Designing a nanobody against a Vibrio STAS domain-containing protein

Target, a STAS domain-containing protein from Vibrio: MECWLAECLDISSVQECRSQYLQWLESDQPLQLIGSEVRKVDASGIQALVSFIRSVKQTGSTLELTAFSDVLAEGIELLGYELN

Starting nanobody, numbered sequentially along the chain: QVQLQESGGGLVQAGGSLRLSCAVSGSTVSDNTMGWYRQAPGKQREFVASILTDGGTFYRDSVKGRFTISRDNAKNTVYLQMNSLKPEDTAVYYCNAIDGGLFSIKRFKLYWGQGTQVTVSS

Structure prediction before any mutation:
Amino acid sequence: MECWLAECLDISSVQECRSQYLQWLESDQPLQLIGSEVRKVDASGIQALVSFIRSVKQTGSTLELTAFSDVLAEGIELLGYELN
Amino acid sequence: QVQLQESGGGLVQAGGSLRLSCAVSGSTVSDNTMGWYRQAPGKQREFVASILTDGGTFYRDSVKGRFTISRDNAKNTVYLQMNSLKPEDTAVYYCNAIDGGLFSIKRFKLYWGQGTQVTVSS
């Protein structure tokens, strides 16, 4: 299932992002996360994405990062730092 | 330790074709999500194509039907066949590997090649 991340993963969009993440979780399918359109991130957006990734892991579904922007790549590095 | 080396770039006229190669050492191409990204002068690096661990492929819309990503597991190499090239395809093309996946964040790492220049003249 193709899962397109929003252009903004920040406080202004976080509720819309969480609603979309819930729909993807409810699909109960292997997820292909597509982050090539991401242009802005902040701590709230990253935290919501982390919560979604953890929820997918708990369902036993697969999740792959199919594509990313430089902005998302930087945010993923912060994700790895916070989880260590 | 994971190293990526791109080759196959060059100067080509619009409508022409090129095949890019990415030789991988220190890891197995089928264990990684492999991708091609490109950066034109003064622009952000952008996604072009990827091939997932299961062999599934994904393309940016502007290259669908013109570009094909593939891999040769025996040679540990990823390819980008670029057909019907346009001047807007002019960029430095980078090979990328995603190791570890999002669920294993300690092992998650992005590896980049040095890039190969593609120039499409009108």

All structures and binding effects here are computed predictions, not laboratory measurements.

1. Problem: The binder's Phe58, in CDR2, rests against target Glu2, Trp4, Ile34 and Thr66. Does p.Phe58Tyr make the predicted association less stable? Solution: No, stability is about the same, so the starting design stays. Tyr58 keeps all but Trp4, and binder Lys106 gains target Asn84. The added hydroxyl seems to offer no advantage.

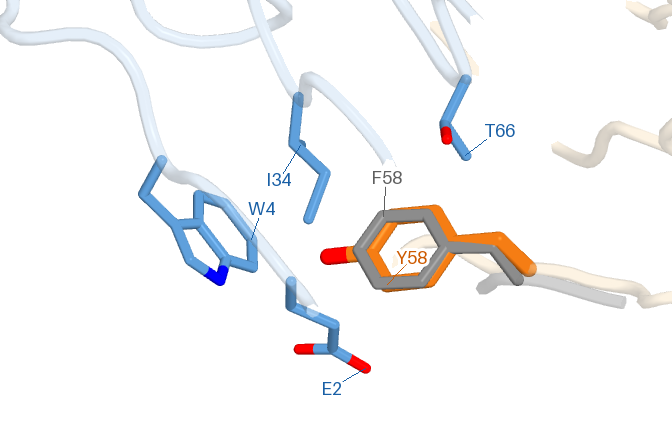
The p.Phe58Tyr swap beside target Glu2, Trp4, Ile34 and Thr66, with the old side chain gray, the new orange and the target blue. The close-ups each come from a single predicted structure, whose polar contacts are dashed; the description keeps to bonds found in a majority of the models.

2. Problem: Binder Ser50, in CDR2, hydrogen-bonds to the backbone of target Thr66. What is the expected affinity change for p.Ser50Asp? Solution: A large decrease, and the swap is dropped. No reliable bound structure emerges. A larger, charged group probably fits poorly so close to the target's backbone.

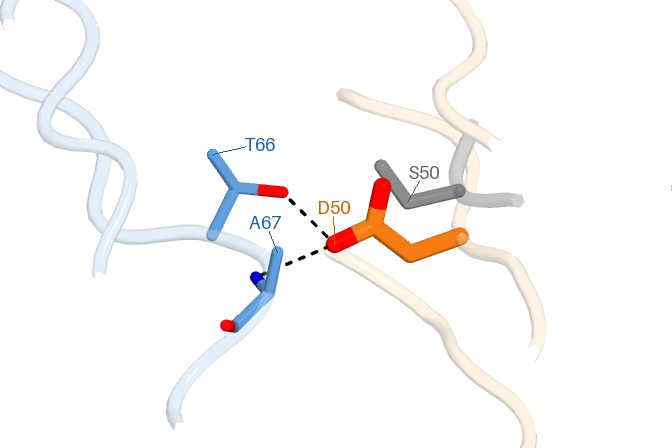
The p.Ser50Asp swap beside target Thr66 and Ala67.

3. Problem: Binder Asp54, in CDR2, has no consistent target contact. Is p.Asp54Ser expected to increase affinity? Solution: Yes, an increase is expected, and this becomes the best design so far. Ser54 only grazes target Glu64, so the benefit may come from removing a negative charge near that glutamate.

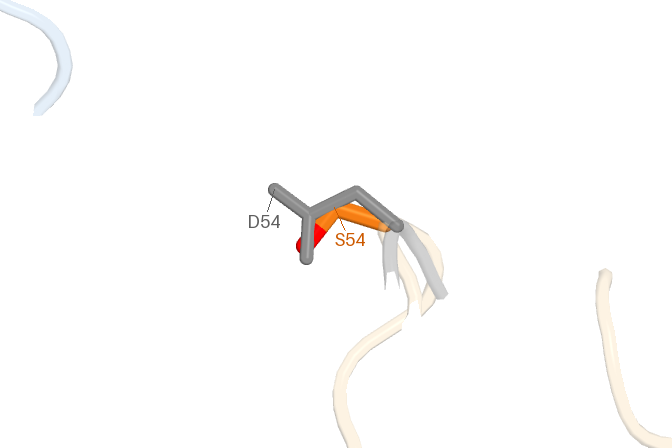
The p.Asp54Ser swap, with no target residue near enough to draw.

4. Problem: Binder Phe108, in CDR3, lies against target Leu65, Ile76 and Glu77. Would p.Phe108Ile disrupt binding in the model? Solution: Yes, predicted binding weakens, and Phe108 stays. Ile108 reaches only Ile76, although binder Leu110 picks up Glu77. The smaller side chain apparently cannot bridge the target's strand and helix.

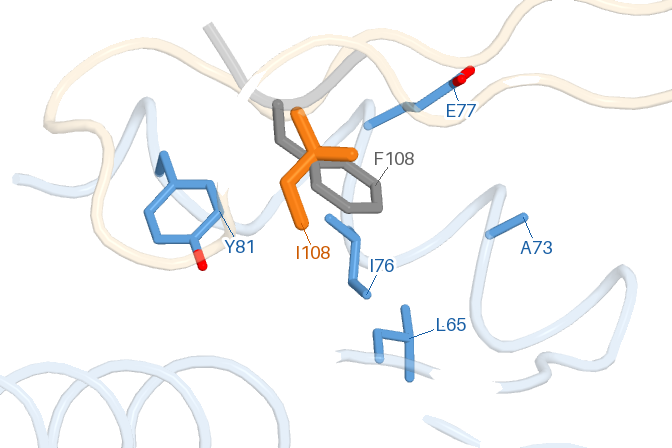
The p.Phe108Ile swap among target Leu65, Ala73, Ile76, Glu77 and Tyr81.

5. Problem: Binder Thr53, in CDR2, hydrogen-bonds to target Glu64 through both backbone and side chain, while Lys106, in CDR3, brushes target Leu83 and Asn84. How does p.Thr53Tyr + p.Lys106Tyr compare with the best design so far? Solution: It is predicted to underperform, and neither swap is kept. Tyr53 retains only the backbone bond, and binder Phe108 loses Glu77. Tyr106 bonds to target Arg54 and contacts Leu83, and binder Ser54 bonds to Glu64, evidently without compensating. Either swap could be responsible.

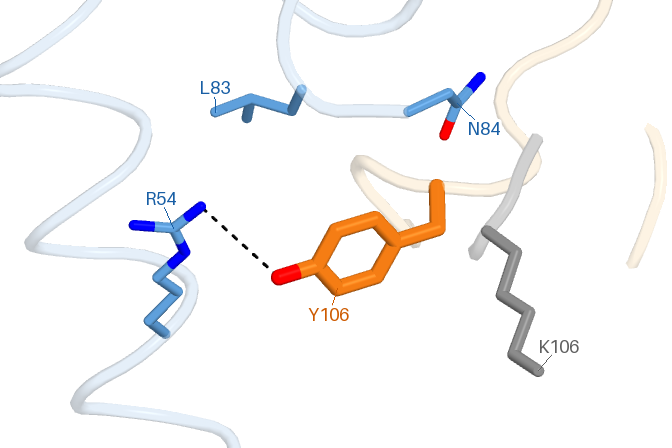
The p.Lys106Tyr swap beside target Arg54, Leu83 and Asn84.

6. Problem: Binder Asn96, at the base of CDR3, touches target Phe68. Which is predicted to bind more tightly, p.Asn96Tyr or the best design so far? Solution: The existing design, by far, so it stays. The mutant has no dependable placement on the target. A tyrosine probably crowds Phe68, which several binder residues already surround.

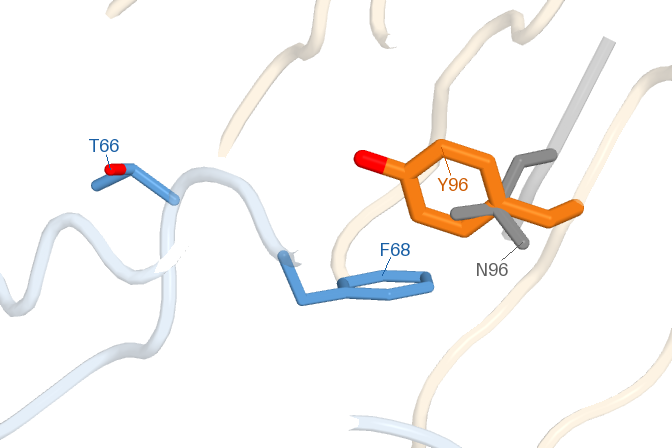
The p.Asn96Tyr swap beside target Thr66 and Phe68.

7. Problem: Binder Ser50 still bonds to the backbone of target Thr66. Does p.Ser50Glu make the modelled association less stable? Solution: Yes, much less stable, and serine stays. As with aspartate, the model finds no convincing complex, again suggesting too little room for a larger acidic group.

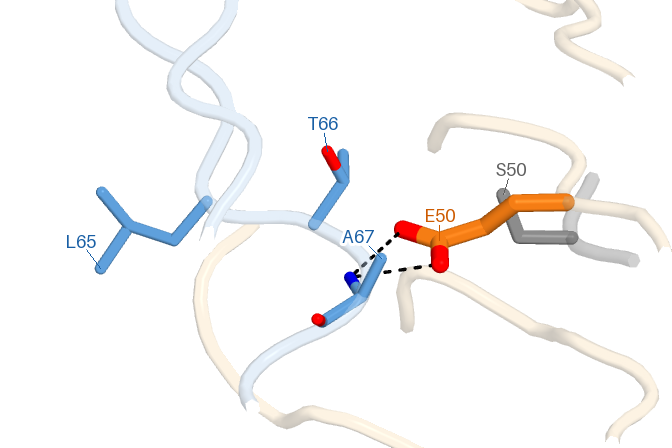
The p.Ser50Glu swap beside target Leu65, Thr66 and Ala67.

8. Problem: Binder Ser50 bonds to target Thr66, and binder Lys106 skims target Leu83 and Asn84. What affinity change is expected for p.Ser50Asn + p.Lys106Arg? Solution: A large decrease, so both are discarded. Asn50 keeps the bond and presses against Thr66, and Arg106 contacts Asn84, but binder Asn96 loses target Phe68 and Phe108 loses Leu65. Crowding at position 50 would fit the earlier mutants, though the arginine may contribute.

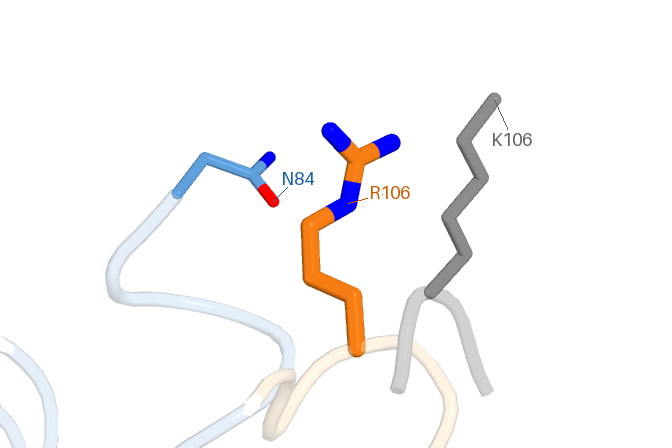
The p.Lys106Arg swap beside target Asn84, with the old binder overlaid on the new pose.

9. Problem: Binder Ser104, in CDR3, makes no lasting target contact. Is p.Ser104Asp expected to raise affinity? Solution: Yes, a rise is expected, making this the best design so far. Asp104 has no stable contact either, but binder Phe47 gains target Ser36 and Ile105 gains Gly80. The effect may be indirect, through loop shape; the residue's own contacts do not explain it.

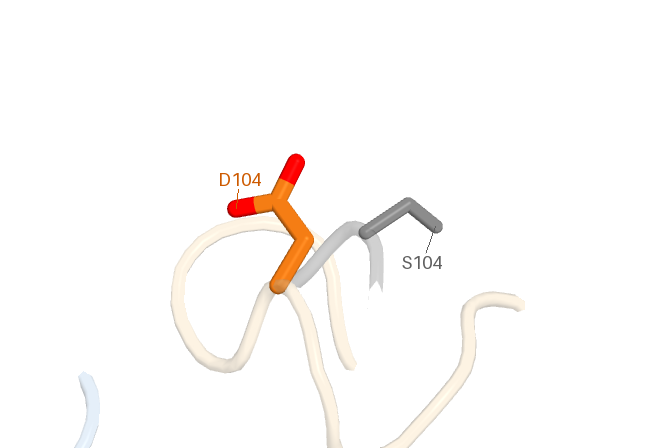
The p.Ser104Asp swap, with no target residue within drawing range.

10. Problem: Binder Phe108 now sits against target Leu65 and Ile76. Would p.Phe108Leu disrupt predicted binding? Solution: Yes, severely, and the swap is dropped. Leu108 holds only Ile76, and binder Arg45, Leu102 and Phe103 lose packing with target Asp70, Ile53 and Val56, respectively. Like isoleucine, leucine misses Leu65, suggesting that the ring's reach matters beyond hydrophobicity alone.

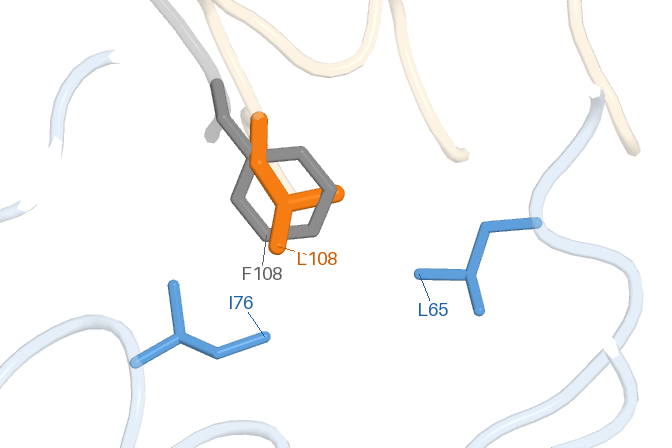
The p.Phe108Leu swap beside target Leu65 and Ile76.

11. Problem: Binder Leu52, in CDR2, contacts target Gln32 and Thr66. How does p.Leu52Thr fare against the best design so far? Solution: It is predicted to match it, and Leu52 stays. Thr52 keeps only Thr66, which binder Thr33 also picks up, while binder Phe58 trades target Trp4 for Gln32. Neighbors seem to cover for the shorter side chain.

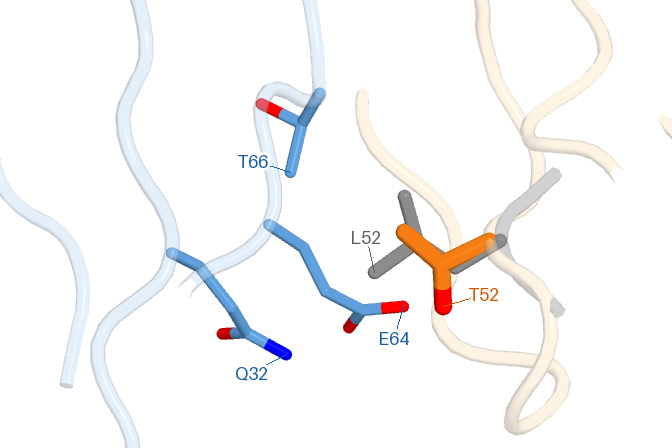
The p.Leu52Thr swap beside target Gln32, Glu64 and Thr66.

12. Problem: With Ser54 and Asp104 in place, binder Phe58 touches target Trp4, Ile34 and Thr66. Which should bind more tightly in the model, p.Phe58Tyr or the best design so far? Solution: The existing design, which stays. Tyr58 touches Glu2, Ile34 and Thr66 but misses Trp4, just as it did when the swap was neutral. The contacts do not explain the different outcome.

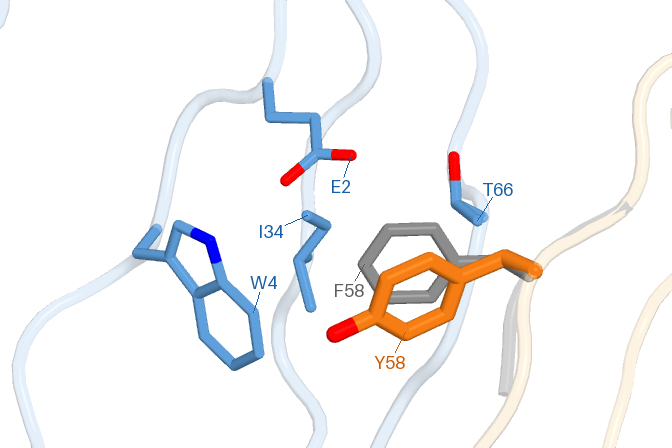
The p.Phe58Tyr swap beside target Glu2, Trp4, Ile34 and Thr66.

13. Problem: In CDR3, binder Phe103 lies against target Ile53, Val56, Lys57 and Leu63, and Leu110 against target Phe68. Does p.Phe103Gly + p.Leu110Val make the computed association less stable? Solution: No, it becomes more stable, and this is now the best design so far. Gly103 merely brushes Lys57, while Val110 keeps Phe68 and adds a backbone hydrogen bond to target Glu77. Binder Thr33 and the Thr53 backbone gain bonds to Glu64, and Gly100 bonds backbone to backbone with Leu65, although Phe47, Asn96 and Leu102 each lose a contact. The loop may settle into a better fit, but neither swap can be credited alone.

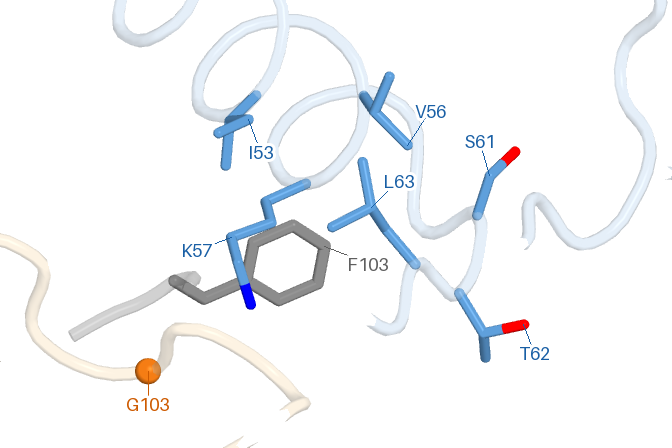
The p.Phe103Gly swap near target Ile53, Val56, Lys57 and Leu63.

14. Problem: Binder Ile105, in CDR3, leans on Val50 and Ile53 in a target helix. What is the expected affinity change for p.Ile105Pro? Solution: A steep decrease, so Ile105 stays. Pro105 keeps only Val50, and binder Gly100 and Gly101 lose their backbone bonds to target Leu65 and Lys57. Proline's rigid ring probably distorts the loop.

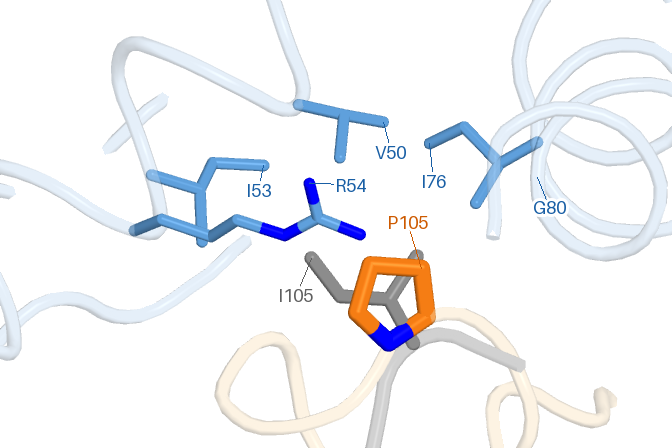
The p.Ile105Pro swap near target Val50, Ile53, Arg54, Ile76 and Gly80.

15. Problem: Binder Ser50 bonds to target Thr66, while binder Val110 touches target Phe68 and bonds through its backbone to Glu77. Is p.Ser50Glu + p.Val110Ala expected to increase affinity? Solution: No, a large decrease is expected, and neither is kept. No trustworthy complex is predicted. Glu50 did this alone earlier, so the result says little about Ala110.

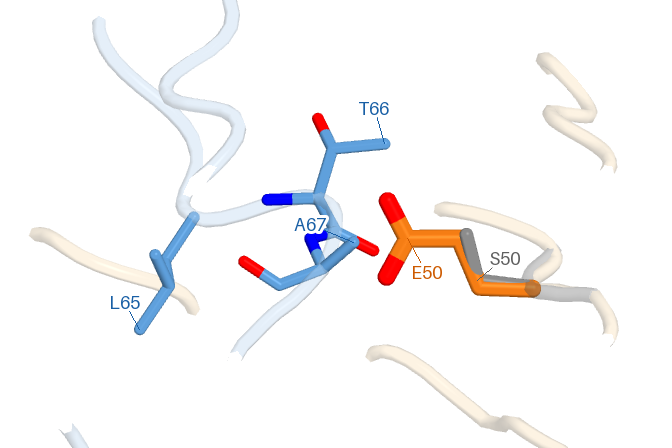
The p.Ser50Glu swap beside target Leu65, Thr66 and Ala67, with the mutant overlaid on the earlier design's pose.

16. Problem: Binder Ile98, in CDR3, contacts target Leu65 and Phe68. Would p.Ile98Val disrupt modelled binding? Solution: No, predicted binding looks undisturbed, and Ile98 stays. Val98 keeps Phe68 but loses Leu65, while binder Phe47 regains target Ser36. A slightly shorter hydrophobic side chain appears sufficient.

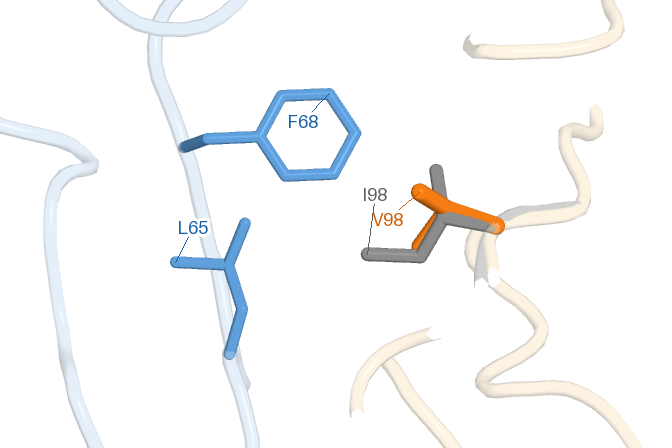
The p.Ile98Val swap beside target Leu65 and Phe68.

17. Problem: In CDR3, binder Gly100 bonds backbone to backbone with target Leu65, and Leu102 touches target Ile53 and Leu65. How does p.Gly100Ala + p.Leu102Phe compare with the best design so far? Solution: It is predicted to underperform badly, and both are discarded. Ala100 loses the bond and grazes target Leu83, while Phe102 trades Ile53 for Leu83. Binder Phe47, Phe108 and Val110 gain contacts, but Thr33 and Thr53 lose their Glu64 bonds and Ile98 loses Leu65. Added bulk at either position may displace the loop.

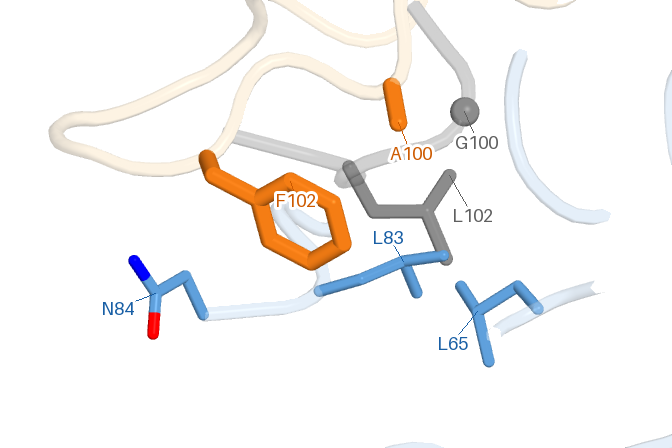
The p.Gly100Ala + p.Leu102Phe swaps near target Leu65, Leu83 and Asn84, with the old binder overlaid on the new pose.

The best design overall carries p.Asp54Ser + p.Phe103Gly + p.Ser104Asp + p.Leu110Val. It is predicted to bind far better than the start, through a confidently modelled interface.

Final nanobody: QVQLQESGGGLVQAGGSLRLSCAVSGSTVSDNTMGWYRQAPGKQREFVASILTSGGTFYRDSVKGRFTISRDNAKNTVYLQMNSLKPEDTAVYYCNAIDGGLGDIKRFKVYWGQGTQVTVSS

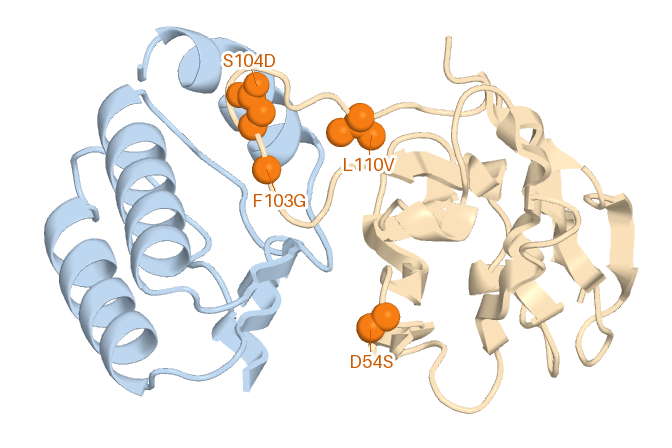
The final complex, target pale blue and binder pale orange, with side chains that differ from the start as orange spheres.

The predictions favor a binder that hydrogen-bonds along target residues 64 to 68: Thr33 and Thr53 to Glu64, Gly100 to Leu65, a small Ser50 to Thr66, and Tyr37 to Phe68. Binder Ile98, Val110 and Trp112 enclose Phe68, and Arg45 forms a salt bridge with target Asp70, though the framework contacts are untested.

They also favor hydrophobic side chains against the target's helices, with an aromatic Phe108 spanning Leu65 and Ile76, Leu102 against Ile53, and Ile105 against Val50 and Ile53. Elsewhere in the binder, they prefer serine to aspartate at 54, aspartate to serine at 104, and Gly103 and Val110 as a pair. Positions 52 and 98 tolerate some trimming, while tyrosine at 58 is neutral at best.

They disfavor larger or acidic residues at binder position 50, a bulky ring at 96, proline at 105, leucine or isoleucine at 108, and enlarging 100 and 102 together.